# Designing a minibinder for a bacterial NadR/Ttd14 AAA domain-containing protein

Target sequence: MVRRYVITGAPGAGKTTLAEALRARGYPVVREAATDVIHESPELEGTGQPFLDRILATQQQRQREAAGEIQIFDRSPACTLALAEYLTAYGGPAPSEQLLRAAANDGTYQPTVFFVRLLGFIVATRARRISLEQSRHFERIHEAVYTRLGYRLVEIPPAPVDRRVEQVIAEIG

Starting binder: MELYEAVQKVLDYIAKKYGPNMEIKNIYVYTESDTLVKIEVELNDGELDFRVEEIDGEYYVRELPPR

Predicted starting complex, target first:
Amino acid sequence: MVRRYVITGAPGAGKTTLAEALRARGYPVVREAATDVIHESPELEGTGQPFLDRILATQQQRQREAAGEIQIFDRSPACTLALAEYLTAYGGPAPSEQLLRAAANDGTYQPTVFFVRLLGFIVATRARRISLEQSRHFERIHEAVYTRLGYRLVEIPPAPVDRRVEQVIAEIG
Amino acid sequence: MELYEAVQKVLDYIAKKYGPNMEIKNIYVYTESDTLVKIEVELNDGELDFRVEEIDGEYYVRELPPR
């Protein structure tokens, strides 16, 4: 039986570093979709619904293509719902019906989700950086979305990446 | 380089030089190489900038001049 584990949390929490460290330990990792969408189709960023639709489609395609008995997902459709709710707070559209269905907790992903807590700093570029206040806001929305969907959150607190890796591995068993 | 550790070194430096109670609004880390990062510490009314270099497993903090 395939076990699909989600790693989630606010932007800047260190999820990508953790996911890459897990890959180095031999776990198949499906990378998050949003960064690739922005790189491939930068005109979509800021468009609201078309951007969210493209992220969701990419996530679903990657989930269908993933291989291995234990799979690690850097974000899920529930994260895309969290992004949609974040954008709604800033005047964006309400989440679409398609997104709500895709984010539903239907057994595709393990009921245990790794919630990566903010590290207290932001890995940034000069062109784009968010404040810690904005990151904490996004963190609250992610936590609220995953909790509301019925997932059990295993918190991965601030720590060096190797310690975070061991916490994930201990939970996966 | 372990970014968490690099940031902890900068925080230790700040506590030692400027006191343990400095109020920090944001910390931004910019990766320059596998062994070198720039760390910008935003204060309420100013900024402290640092480079941290890893040499043979040890971290060296340098405070940069004001911009």

All structures and binding effects described here are predictions from computer models, and none has been measured.

## The first strand and the start of the helix

What does I27V do to the starting binder? Predicted binding is much weaker. Ile27, in the binder's first strand, rests against target Phe121 and forms a backbone hydrogen bond with target Ile122. Valine is only one carbon smaller, yet the mutant has no reliably modelled binding position. The lost bulk may be needed against Phe121.

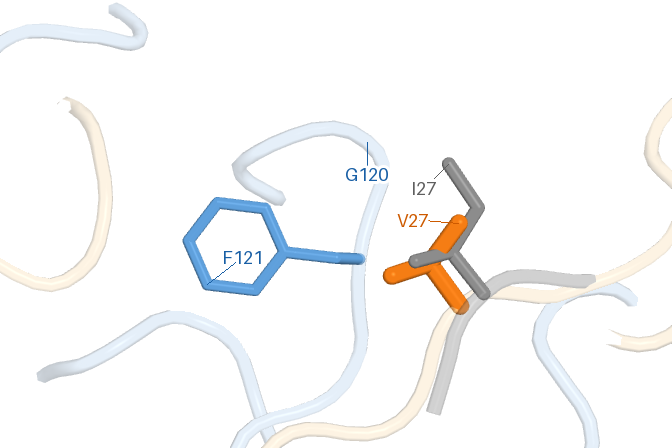
I27V beside target Gly120 and Phe121, with the old side chain gray, the new one orange and target residues blue. The close-ups each come from a single predicted structure, whose polar contacts are dashed; the description keeps to bonds found in a majority of the models.

How does Y4H fare in the binder's first helix? It is predicted to be harmful. Tyr4 lies across target Pro158, Ala159 and Pro160, whereas histidine only grazes Phe121 and Pro160. Binder Glu2 and Tyr30 also lose hydrogen bonds, despite a new salt bridge from binder Glu47 to target Arg129. The smaller, more polar ring probably covers the prolines poorly.

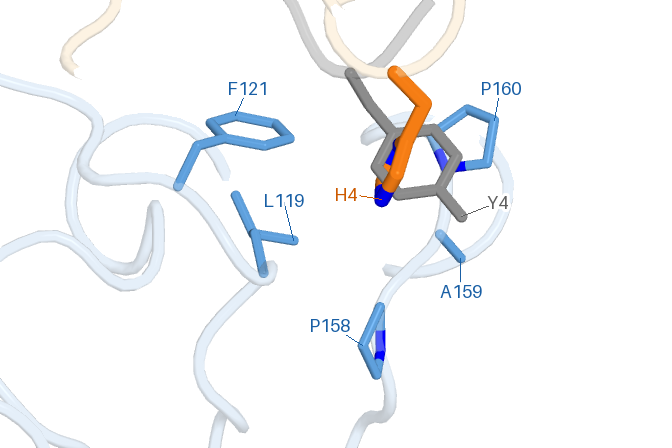
Y4H with target Phe121, Pro158, Ala159 and Pro160.

What happens with V29I, back in the first strand? Predicted binding is about the same. Both residues touch target Phe121 and make backbone hydrogen bonds with Ile122 and Ala124, so the extra carbon appears to add nothing. The starting binder remains the parent sequence.

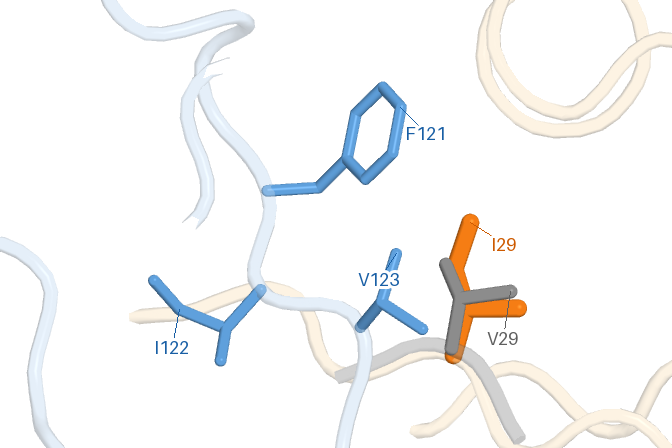
V29I near target Phe121, Ile122 and Val123.

How does the loop before the helix respond to E2V? The substitution is predicted to be harmful. Binder Glu2 sits against target Pro160 and hydrogen bonds to the backbone of Val161. Valine merely brushes Pro160, and its side chain cannot accept a hydrogen bond, which likely explains the decline.

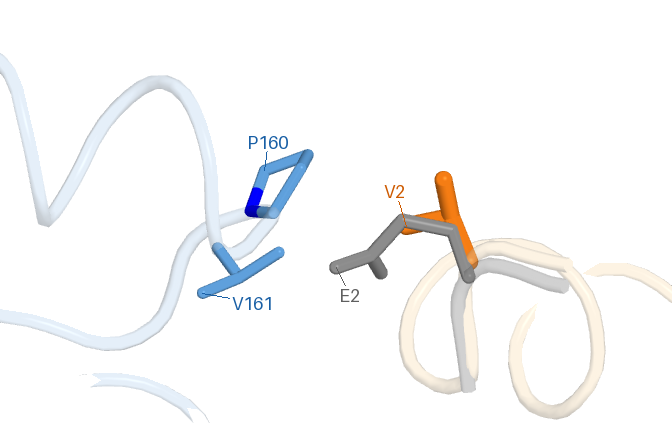
E2V beside target Pro160 and Val161.

## The second and third strands

What is the effect of E40S in the binder's second strand? It is predicted to be harmless, though no improvement, and the parent sequence keeps Glu40. The glutamate forms a salt bridge with target Arg129, while serine makes no lasting contact. That bridge seems dispensable, although a new contact between binder Tyr4 and target Phe121 could offset its loss.

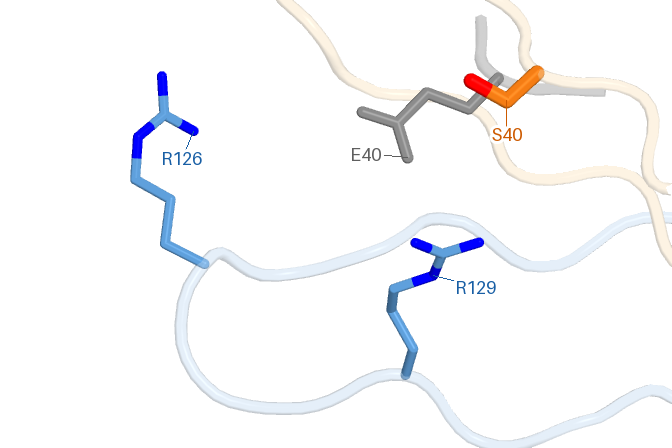
E40S with target Arg126 and Arg129.

And R51Y, in the third strand? Predicted binding is essentially unchanged. Neither side chain stays in touch with the target, which would explain why trading a charge for a ring matters so little. Binder Arg51 stays.

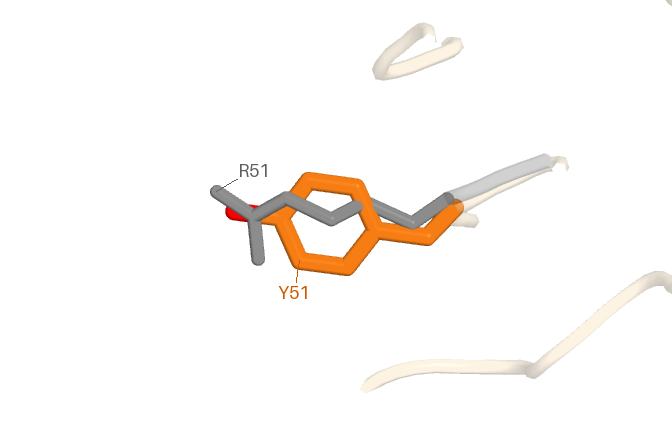
R51Y, with no target residue close enough to be drawn.

## The paired strand and the N-terminal loop

What comes of Y28W in the first strand? This mutant has stronger predicted binding and becomes the parent sequence. Tryptophan retains tyrosine's packing against target Ile122, Ala124 and Arg129, and adds a hydrogen bond to the backbone of Ile130, plausibly through its ring NH. Binder Glu47 also gains a salt bridge with Arg129.

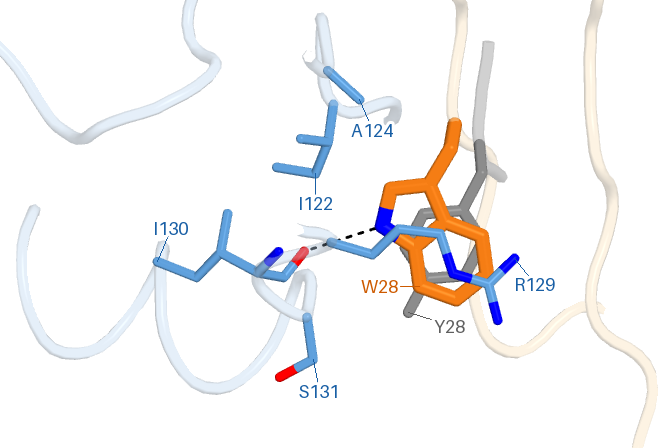
Y28W among target Ile122, Ala124, Arg129 and Ile130.

How does E2D compare with this parent sequence? It is predicted to be helpful and is carried forward. Aspartate keeps glutamate's contact with target Pro160 and its hydrogen bond to the Val161 backbone. Binder Glu5 now reaches Pro160 too, although the Glu47 salt bridge disappears. The shorter acid may draw the start of the helix closer.

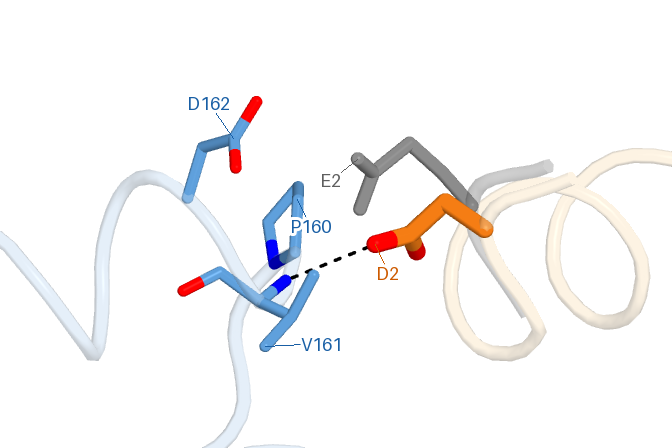
E2D near target Pro160, Val161 and Asp162.

What follows from D2L at the same position? Predicted binding becomes far weaker. Leucine gives up both the Pro160 contact and the Val161 hydrogen bond on the target. Binder Tyr4 also leaves target Ala159, and binder Glu5 leaves Pro160. As with valine, a nonpolar side chain seems unable to anchor this end.

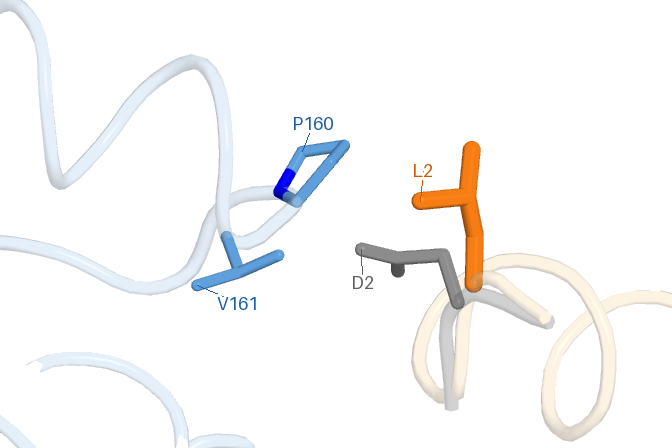
D2L beside target Pro160 and Val161.

Where does V29A lead? To stronger predicted binding, so Ala29 joins Asp2 and Trp28 in the parent sequence. Alanine preserves valine's contact with target Phe121 and the backbone bonds to Ile122 and Ala124, while binder Leu3 gains a contact with target Val123. Removing the branched side chain may let the surfaces settle together.

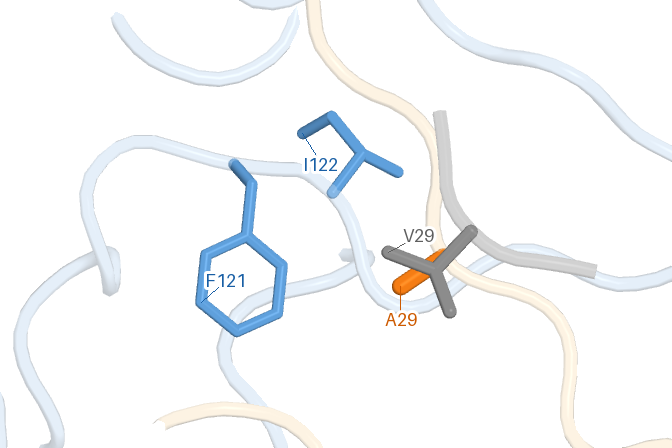
V29A next to target Phe121 and Ile122.

What about A29K? It is predicted to be very harmful. Alanine fits beside target Phe121 within the paired strand, but with lysine the binder has no dependable modelled placement. A long, charged side chain is probably hard to accommodate against this nonpolar patch.

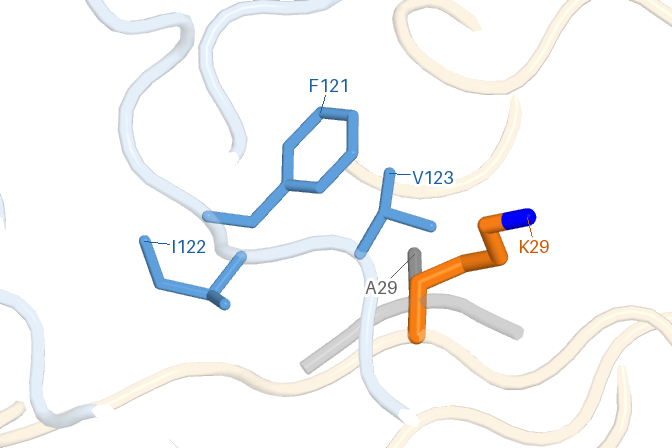
A29K with target Phe121, Ile122 and Val123.

## Around target Arg129

What does the reversal W28Y do now that Asp2 and Ala29 are present? Predicted binding is much weaker. Tyrosine still lies against target Ile122, Ala124 and Arg129, but the hydrogen bond to the Ile130 backbone is gone. Together with the forward substitution, this suggests that the bond is an important part of tryptophan's advantage.

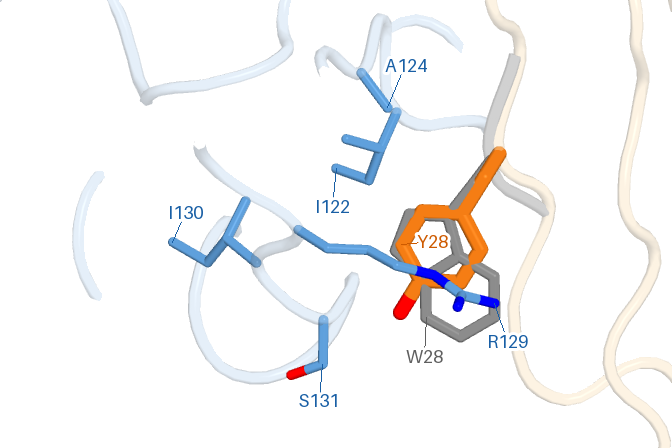
W28Y among target Ile122, Ala124, Arg129 and Ile130.

How does the charge swap E40R turn out? It is predicted to be harmful. The salt bridge to target Arg129 gives way to a close approach between positive charges, even though binder Arg67 moves away from Arg129. Since serine was tolerated here earlier, repulsion is a likelier cause than the missing bridge.

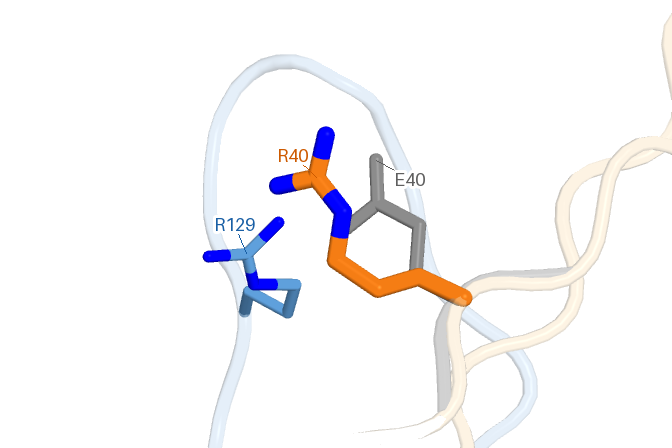
E40R facing target Arg129.

What results from W28T? This mutant has far weaker predicted binding. Of tryptophan's partners on the target, threonine retains only Ala124, losing Ile122, Arg129 and the Ile130 hydrogen bond. Binder Tyr30 also slips off target Thr125. Threonine generally suits strands, but it appears too short to span this surface.

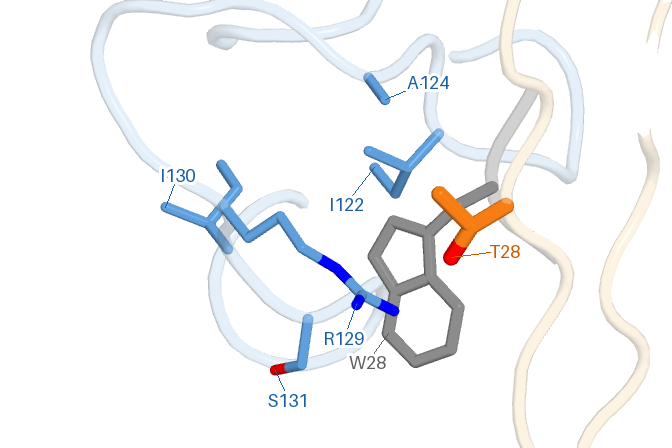
W28T with target Ile122, Ala124, Arg129 and Ile130.

## The proline patch and the paired strand

How does the helix take Y4E? The substitution is predicted to be highly harmful. In the parent sequence, Tyr4 covers target Phe121, Pro158, Ala159 and Pro160, but glutamate touches only Phe121. Binder Asp2 loses its bond to target Val161, and binder Glu5 its contact with Pro160. Like histidine, glutamate seems to lack the broad nonpolar face that holds this region together.

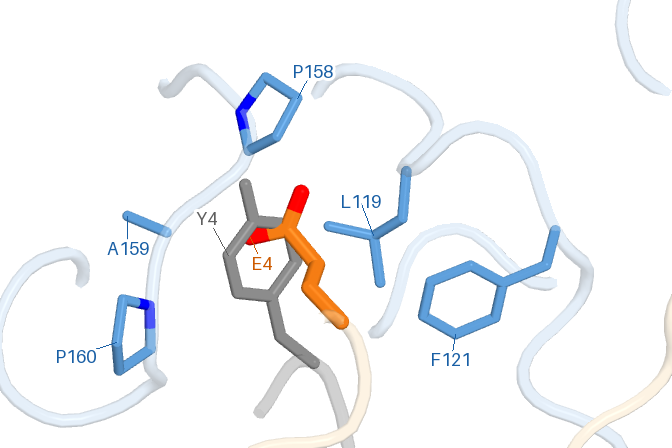
Y4E near target Phe121, Pro158, Ala159 and Pro160.

What changes with W28Q? Predicted binding is weaker. Glutamine keeps the hydrogen bond to target Ile130 and the packing against Ile122 and Ala124, but it no longer rests on Arg129. The decline is milder than with tyrosine or threonine, suggesting that the bond matters most and the broad ring adds to it.

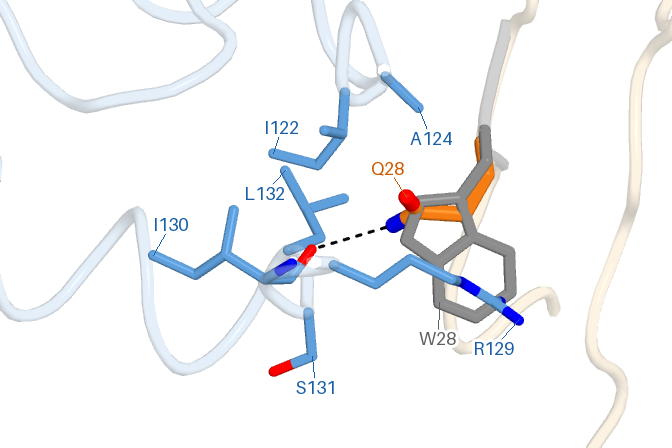
W28Q among target Ile122, Ala124, Arg129 and Ile130.

What does A29E do within the same strand? It is predicted to be harmful. Glutamate maintains alanine's contact with target Phe121 and the backbone bonds to Ile122 and Ala124, but binder Leu3 loses touch with Phe121. The longer, charged side chain may disturb the nonpolar cluster around that ring.

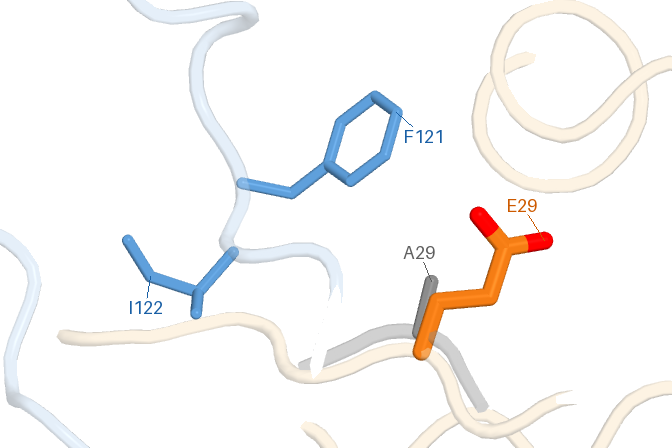
A29E next to target Phe121 and Ile122.

## The whole interface

The best design carries E2D, Y28W and V29A. Its predicted binding is much stronger than the starting binder's, and its interface is modelled with confidence.

Final binder: MDLYEAVQKVLDYIAKKYGPNMEIKNIWAYTESDTLVKIEVELNDGELDFRVEEIDGEYYVRELPPR

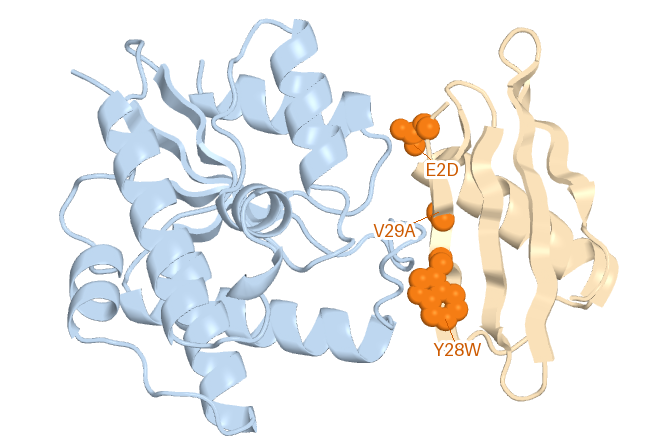
The final complex, with the target pale blue, the binder pale orange and side chains that differ from the start as orange spheres.

What does this target want from a binder? The predictions favor a strand that pairs with the backbone of target Ile122 and Ala124, with binder Leu3, Tyr4, Val7, Ile27 and Ala29 gathered around target Phe121. Position 27 prefers isoleucine to valine. Position 29 does best with alanine, tolerates valine or isoleucine, and fares poorly with lysine or glutamate. At 28, tryptophan is favored, apparently because it combines broad packing with a hydrogen bond to the target's Ile130 backbone.

At the start of the helix, the models favor a short acid at binder position 2 to bond with the target's Val161 backbone, and tyrosine at 4 to cover Pro158 through Pro160. They disfavor nonpolar side chains at 2, and histidine or glutamate at 4. Binder positions 40 and 51 look more forgiving, provided position 40 does not bring a positive charge up against target Arg129.